The starting design is a 64-residue minibinder with three helices and a short strand, modelled against a bacterial DUF5615 domain-containing protein.

Target sequence: MKILVDVNLTPRWVGFLGEHGLVAVHWSSLGALNAKDEELLEAAIRGEYVLLTHDQDMGTLLALKQTTQPSVVLLRTSDLRPEVVGPKLVSILNDLREDLQAGALVVVEDERIRLRRLPI

Starting binder sequence: YKRNKPREELSEEEIRRIADEFWRDMYEPEDGTVALTWKEYNRFFGEGKRAEWRRLRREAARRQ

Folding the sequences together gives this model.
Amino acid sequence: MKILVDVNLTPRWVGFLGEHGLVAVHWSSLGALNAKDEELLEAAIRGEYVLLTHDQDMGTLLALKQTTQPSVVLLRTSDLRPEVVGPKLVSILNDLREDLQAGALVVVEDERIRLRRLPI
Amino acid sequence: YKRNKPREELSEEEIRRIADEFWRDMYEPEDGTVALTWKEYNRFFGEGKRAEWRRLRREAARRQ
């Protein structure tokens, strides 16, 4: 399982996830910083990435496209810093590996987690 | 939100309505969405009850 970090999340996520045994890249290493959301989703499909994002518009796009990939993890916590939410995110990525490989939208909040299988 | 229409054929108002309906369903989990507090989540993964998790998820998927 490989993680694609959206342009709007800190590139420090790549190092944090790598320290926890998870392969990750930040979008800035693959494409333009002003790329449209569709381009990020298509790259995640081609590269077999799970897309990590803070942008609800990615979930909207999944609903419109009706695809079974890519899986998306949407961070909706009050703090997005890797040192704060990262340990929980690493646990989620490992716990939900099967669901993320099959295709899912996972929304991570301060008090709850939500999951819906793709297509949504 | 399974409308099967190409995105380019939808008006901005239709796109907004589809998005609003989807996010409402995500946050009011009656159809297909599994929503758990962290305590409930840890019951499945912290207590090794993954078979119960798979059943819950399959049941939710049937309601999509």
């Amino acid at each position: 399982m490989k993680i694609l970090v959206d342009v709007n999340l800190t590139p420090r996520w790549v190092g944090f996830l790598g320290e926890h045994g998870l392969v990750a890249v930040h979008w800035s290493s693959l494409g333009a910083l002003n790329a449209k959301d569709e381009e990020l989703l298509e790259a995640a499909i081609r590269g077999e990435y799970v897309l990590l994002t803070h942008d609800q518009d990615m979930g909207t796009l999944l609903a419109l496209k009706q695809t079974t990939q890519p899986s998306v993890v949407l961070l909706r916590t009050s703090d997005l810093r890797p040192e704060v939410v990262g340990p929980k995110l690493v646990s989620i990525l490992n716990d939900l590996r099967e669901d993320l490989q099959a295709g899912a939208l996972v929304v991570v909040e301060d008090e709850r987690i939500r999951l819906r299988r793709l297509p949504i | 939100y399974k409308r099967n229409k190409p995105r380019e054929e939808l008006s901005e108002e239709e796109i907004r309505r589809i998005a609003d309906e989807f996010w409402r369903d995500m946050y009011e989990p009656e159809d297909g969405t599994v929503a758990l507090t962290w305590k409930e989540y840890n019951r499945f993964f912290g207590e090794g009850k993954r078979a119960e998790w798979r059943r819950l998820r399959r049941e939710a998927a049937r309601r999509q």

The binder's first helix lays Phe22, Trp23 and Met26 across a largely nonpolar surface that includes target Ala63, Leu74 and Leu105. Binder Val34 and Leu36 pair backbone to backbone with the target strand at Leu115 and Ile113. The second and third helices face the target helix bearing the acidic Asp95, Glu98 and Asp99.

All structures and effects described here come from computation, not from experiment. Each design is compared with the parent sequence, meaning the best one so far, and all changes are in the binder.

## Design 1: positions 22 and 27

The pair p.Phe22Trp + p.Tyr27His is predicted to be harmful. In the parent sequence, Phe22 nestles among target Gly59, Ala63, Leu105 and Ile120, while Tyr27 lies against target Arg114. The variant cannot be placed reliably. The larger indole may crowd its site, but neither change is tested alone.

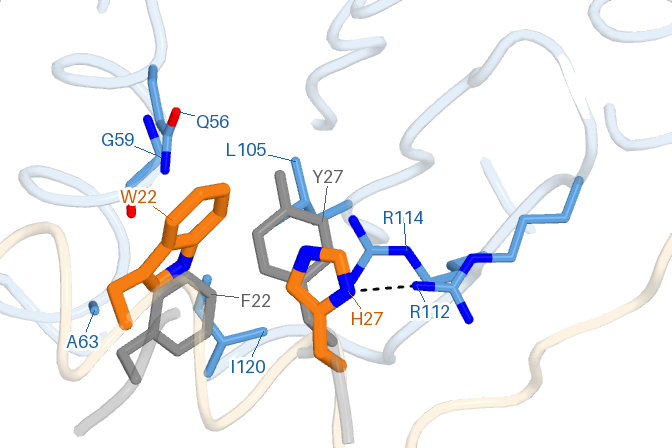
The changes p.Phe22Trp + p.Tyr27His, with old side chains gray, new ones orange and target residues, including Ala63, Leu105 and Arg114, blue. Dashes in these pictures mark polar contacts in a single prediction; the text counts only contacts that most of the models share.

## Design 2: positions 35 and 50

With p.Ala35Gly + p.Arg50Lys, predicted binding is greatly reduced. Ala35 only grazes the target strand, whereas Arg50 forms a salt bridge with target Asp95 and hydrogen-bonds to its backbone. No dependable model of the new complex emerges. Glycine may loosen the binder's strand, and lysine may fail to reproduce arginine's bonding geometry.

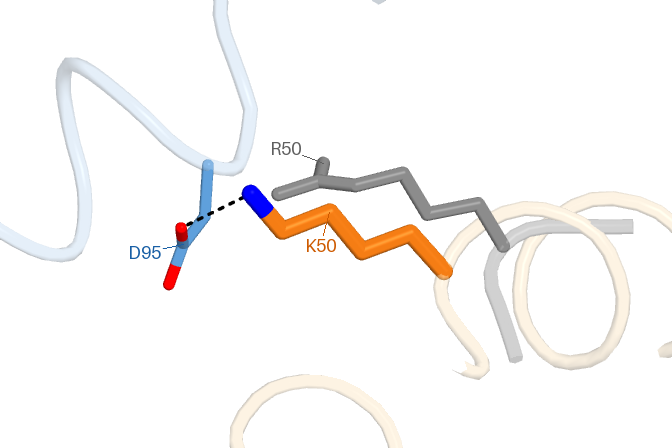
The change p.Arg50Lys beside target Asp95.

## Design 3: position 3

The p.Arg3His design outperforms the parent sequence in silico. Arg3, in the N-terminal loop, has no lasting partner. His3 rests against target Leu64 and Gln66 and hydrogen-bonds with both, while binder Tyr1 settles onto target Ala63. The compact ring probably helps seat the loop. His3 is carried forward.

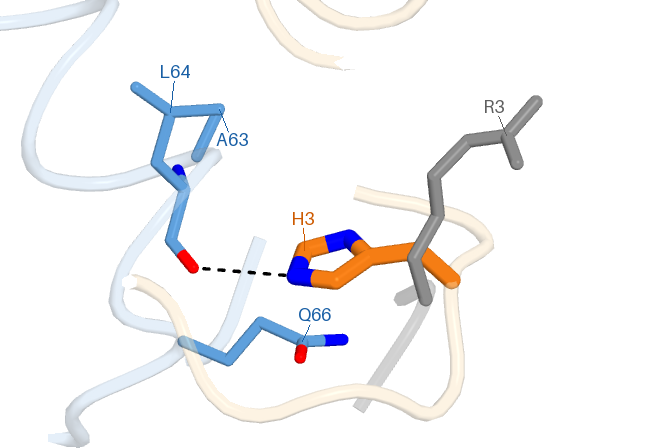
The change p.Arg3His with target Ala63, Leu64 and Gln66.

## Design 4: positions 23 and 54

Combining p.Trp23Thr + p.Arg54His is predicted to be very harmful. Trp23 covers target Gln56, Gly59 and Leu74 and hydrogen-bonds to Thr60, while binder Arg54 pairs with target Glu98. The variant's placement is uncertain. Losing the broad indole, the positive charge or both could account for the result.

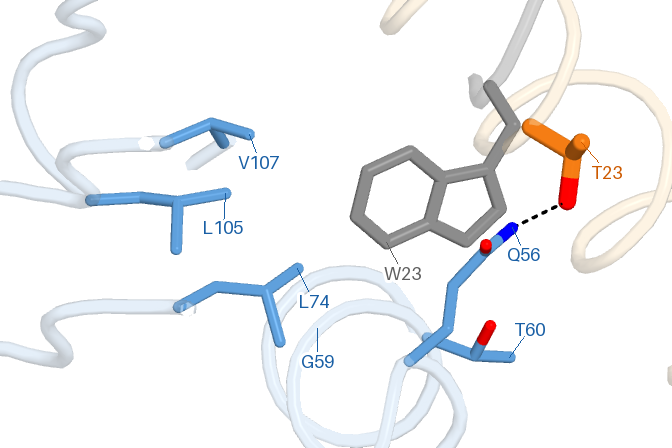
The change p.Trp23Thr amid target Gln56, Gly59, Thr60 and Leu74.

## Design 5: position 1

Predicted binding is reduced by p.Tyr1Ala. Tyr1 now lies against target Ala63 and Ile120 and shares a backbone hydrogen bond with Ala63. Alanine gives these up and merely brushes target Gln66, suggesting that the ring holds the end of the chain in place.

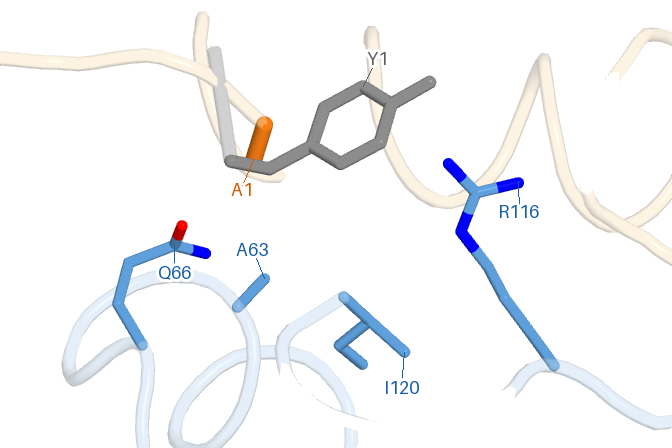
The change p.Tyr1Ala near target Ala63, Gln66 and Ile120.

## Design 6: positions 1 and 57

The p.Tyr1Val + p.Arg57Leu design underperforms in silico. Valine also loses tyrosine's hold on target Ala63. In the third helix, Leu57 trades a salt bridge with target Asp99 for nonpolar contact with target Leu115. Either loss could contribute.

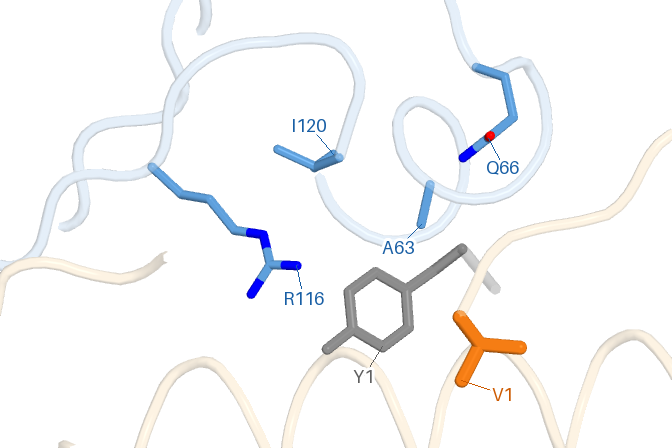
The change p.Tyr1Val near target Ala63, Gln66 and Ile120.

## Design 7: positions 5 and 22

For p.Lys5Met + p.Phe22Pro, predicted binding is sharply reduced. Lys5 hardly reaches target Gln66, while Phe22 sits against target Ala63, Leu105 and Ile120. The variant has no trustworthy pose. Proline is the likelier cause, since it removes the aromatic ring and tends to break helices, but its effect is not isolated.

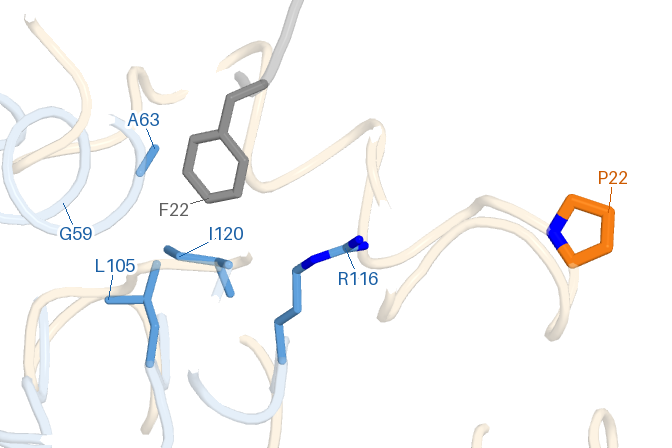
The p.Phe22Pro variant laid onto the parent sequence's pose, near target Ala63, Leu105 and Ile120.

## Design 8: position 61

The change p.Ala61Leu is predicted to be harmful. Alanine and leucine both touch target Arg117 from late in the third helix, so the contacts do not explain the difference.

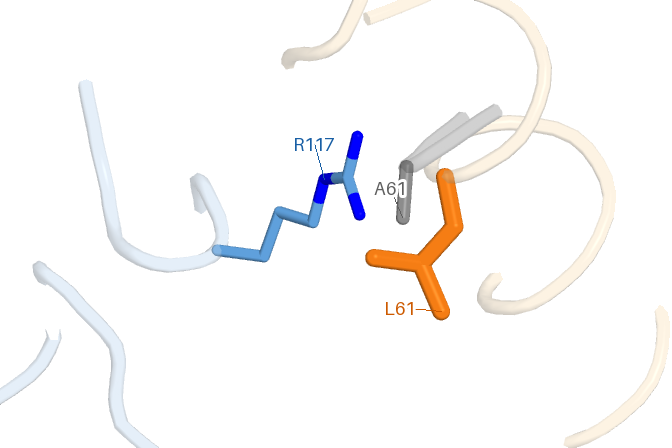
The change p.Ala61Leu beside target Arg117.

## Design 9: position 19

With p.Ala19Asp, the binder underperforms in silico. Ala19, in the first helix, skims target Thr60, and aspartate adds a hydrogen bond to it. However, binder His3 loses contacts with target Gln66, and binder Ile15 leaves target Leu64. Stripping water from a carboxylate may also cost more than the new bond repays.

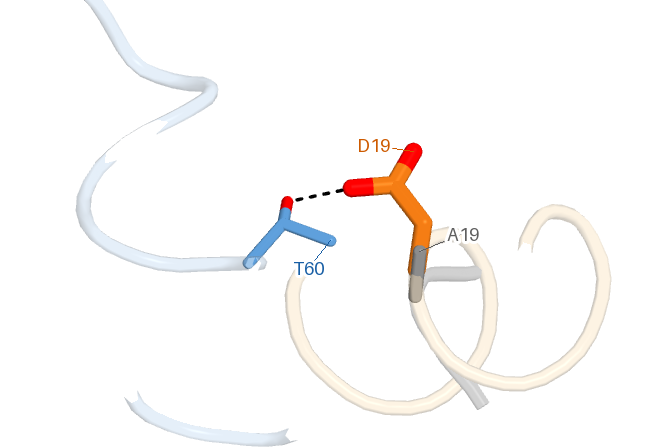
The change p.Ala19Asp beside target Thr60.

## Design 10: position 50

On its own, p.Arg50Leu greatly reduces predicted binding. The salt bridge to target Asp95 disappears, and leucine finds no stable contact in its place. This single change points to Arg50 as an important partner for the target's acidic helix.

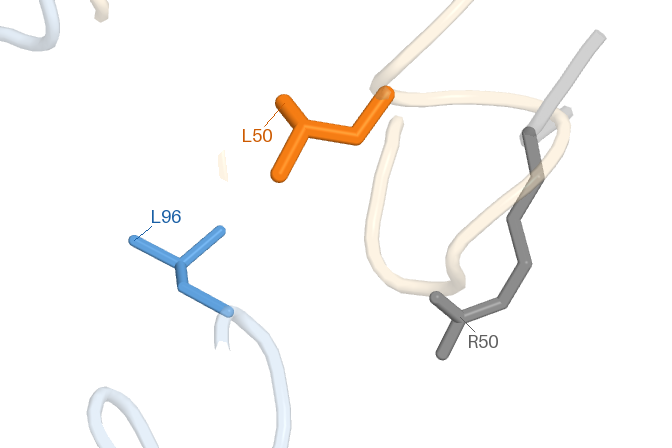
The change p.Arg50Leu near target Leu96, with the old binder laid onto the new pose.

## Design 11: position 1

The change p.Tyr1Pro is predicted to be harmful. Proline lets go of target Ala63 and Ile120, and binder His3 loses its hydrogen bond to the backbone of target Leu64. Like alanine and valine, proline seems too small to stand in for tyrosine.

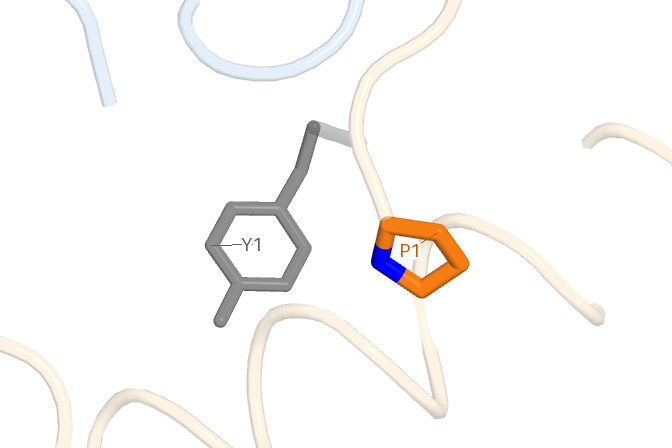
The change p.Tyr1Pro, with the old binder laid onto the new pose and no target residue close enough to draw.

## Design 12: position 33

Predicted binding is essentially unchanged by p.Thr33Val. Just before the binder's strand, threonine hydrogen-bonds to target Arg116, and the similarly shaped valine leans on that residue instead. The hydroxyl appears dispensable, although the parent sequence keeps Thr33.

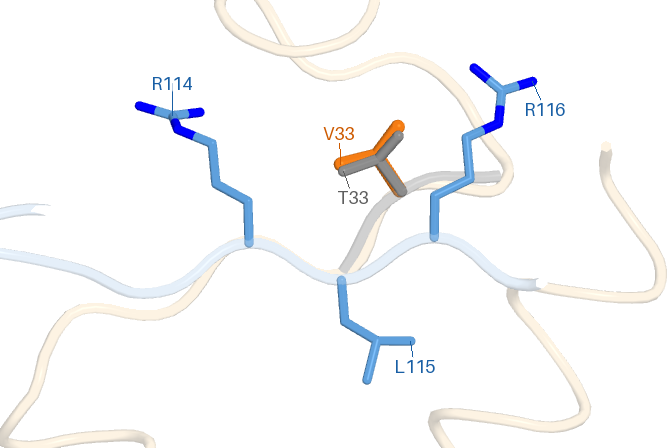
The change p.Thr33Val alongside target Arg114, Leu115 and Arg116.

## Design 13: position 45

The p.Phe45Tyr design underperforms by a wide margin in silico. Either ring contacts target Asp95 and Leu96 from the second helix. With tyrosine, however, binder Arg50 loses its salt bridge to target Asp95, and binder Trp53 loses its contact with target Leu96 and its hydrogen bond to Asp99. The added hydroxyl apparently unsettles these neighbours.

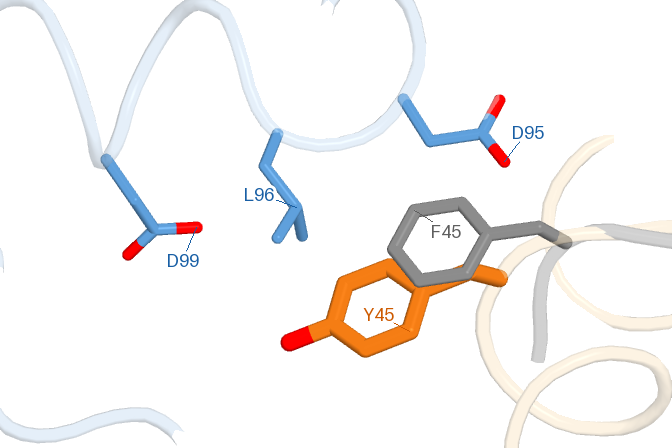
The change p.Phe45Tyr with target Asp95, Leu96 and Asp99.

## Design 14: position 41

Predicted binding is reduced with p.Tyr41Trp. Tryptophan preserves tyrosine's contacts in the second helix, including a hydrogen bond to target Asp95, and also reaches target Ile92. Farther away, binder His3 and Tyr27 lose hydrogen bonds. The bulkier ring may shift the binder, though the local contacts offer no clear explanation.

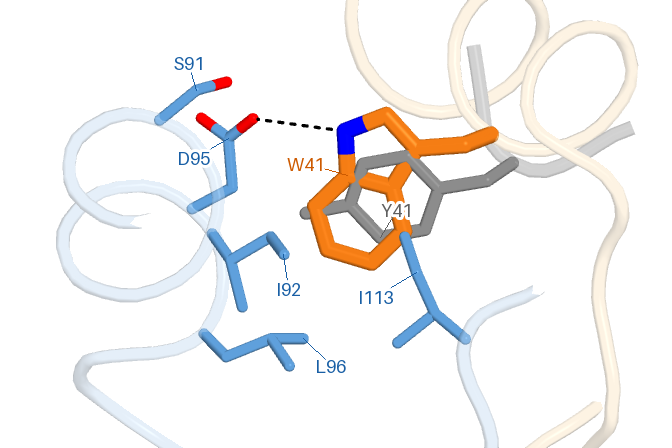
The change p.Tyr41Trp among target Ile92, Asp95, Leu96 and Ile113.

## Design 15: position 46

The change p.Gly46Arg is predicted to be helpful. Gly46, in the second helix, makes no persistent contact, whereas arginine reaches target Asp95 and forms a salt bridge. It likely reinforces Arg50 by bringing more positive charge to this acidic patch. Arg46 joins His3 in the parent sequence.

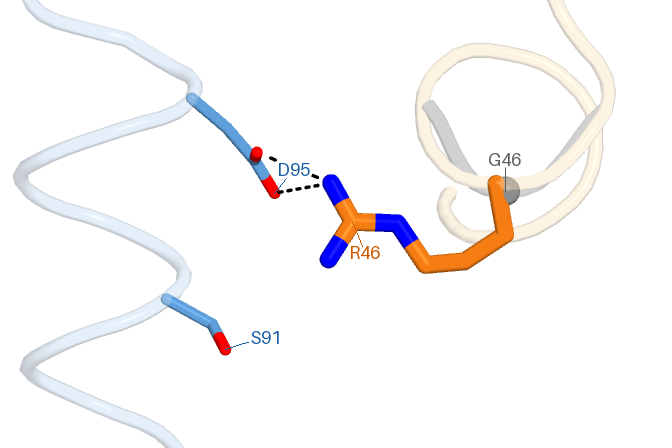
The change p.Gly46Arg near target Ser91 and Asp95.

## Design 16: positions 7 and 29

With p.Arg7Tyr + p.Pro29Asp, predicted binding is improved. Tyr7 replaces arginine's salt bridge to target Glu38 with a hydrogen bond, stays against target Leu64 and Lys65, and also meets Leu61. In the loop after the first helix, Asp29 forms a salt bridge with target Arg114, where proline had no steady partner. Either change could supply the gain, and both are carried forward.

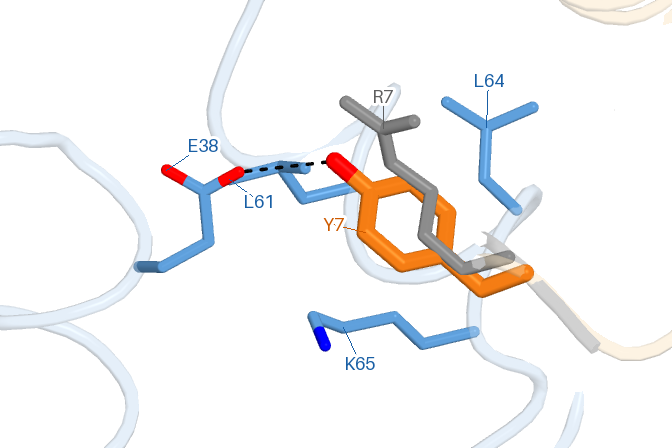
The change p.Arg7Tyr with target Glu38, Leu61, Leu64 and Lys65.

## Design 17: position 54

The change p.Arg54Lys is predicted to be harmless, with no clear gain. Lysine maintains the third helix's salt bridge to target Glu98, suggesting that either long, positive side chain serves here. The parent sequence retains Arg54.

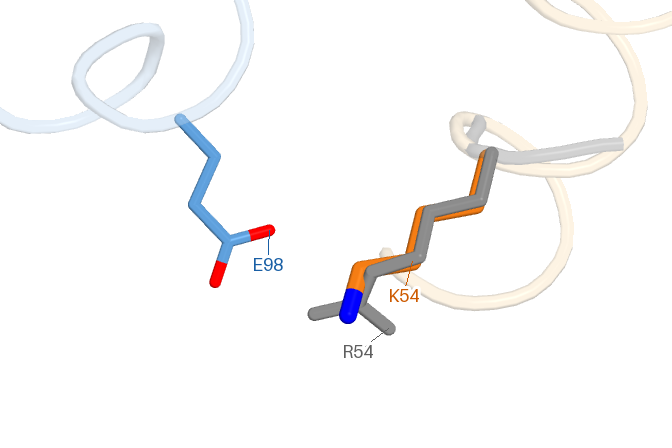
The change p.Arg54Lys beside target Glu98.

## Design 18: positions 7 and 19

The p.Tyr7Arg + p.Ala19Leu design strongly underperforms in silico. Of tyrosine's partners, the restored Arg7 keeps only target Leu64, and its earlier salt bridge to Glu38 does not return. Leu19 presses against target Thr60 and Leu64, while binder His3 loses its packing against Leu64. Crowding may add to the loss of tyrosine, but the two effects cannot be separated.

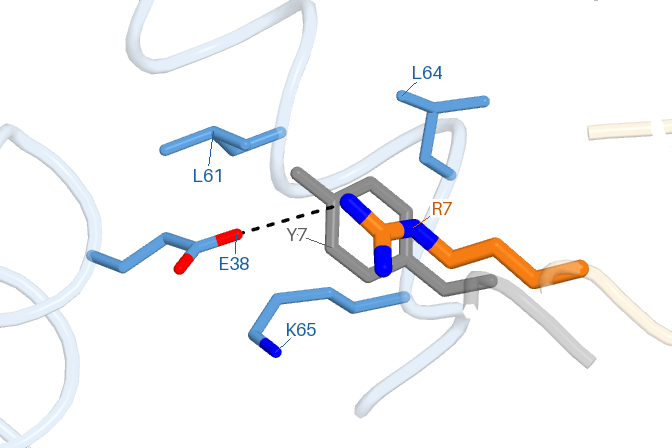
The change p.Tyr7Arg with target Glu38, Leu61, Leu64 and Lys65.

## The resulting binder

The best sequence overall is design 16, which carries p.Arg3His + p.Arg7Tyr + p.Pro29Asp + p.Gly46Arg. Its predicted binding is greatly improved over the starting design, and its interface is modelled with confidence.

Final binder sequence: YKHNKPYEELSEEEIRRIADEFWRDMYEDEDGTVALTWKEYNRFFREGKRAEWRRLRREAARRQ

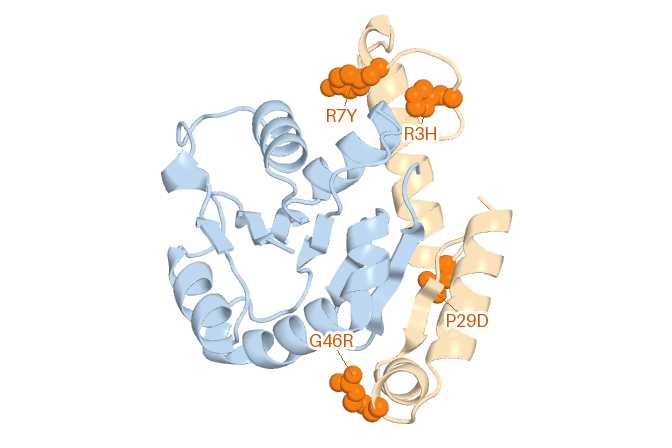
The whole final complex, with the target pale blue, the binder pale orange and side chains that differ from the start as orange spheres.

## What this target wants

Around target Ala63 and Leu64, the predictions favor rings that can both pack and hydrogen-bond: binder Tyr1, His3 and probably Tyr7. They also favor keeping the first helix's aromatic Phe22 and Trp23, although these are only changed in pairs. The strand pairing through binder Val34 and Leu36, and the packing of Met26, Trp38 and Trp53, are prominent in the model but untested.

Along the target's acidic helix, the predictions favor positive binder side chains: Arg46 and Arg50 facing target Asp95, arginine or lysine at position 54 facing Glu98, and probably Arg57 facing Asp99. An acidic binder residue at 29 may likewise suit target Arg114, while position 33 accepts threonine or valine.

The binder changes to avoid, according to these predictions, are shrinking Tyr1, removing the charge at 50, putting aspartate and perhaps leucine at 19, and enlarging Tyr41 to tryptophan, Phe45 to tyrosine or Ala61 to leucine.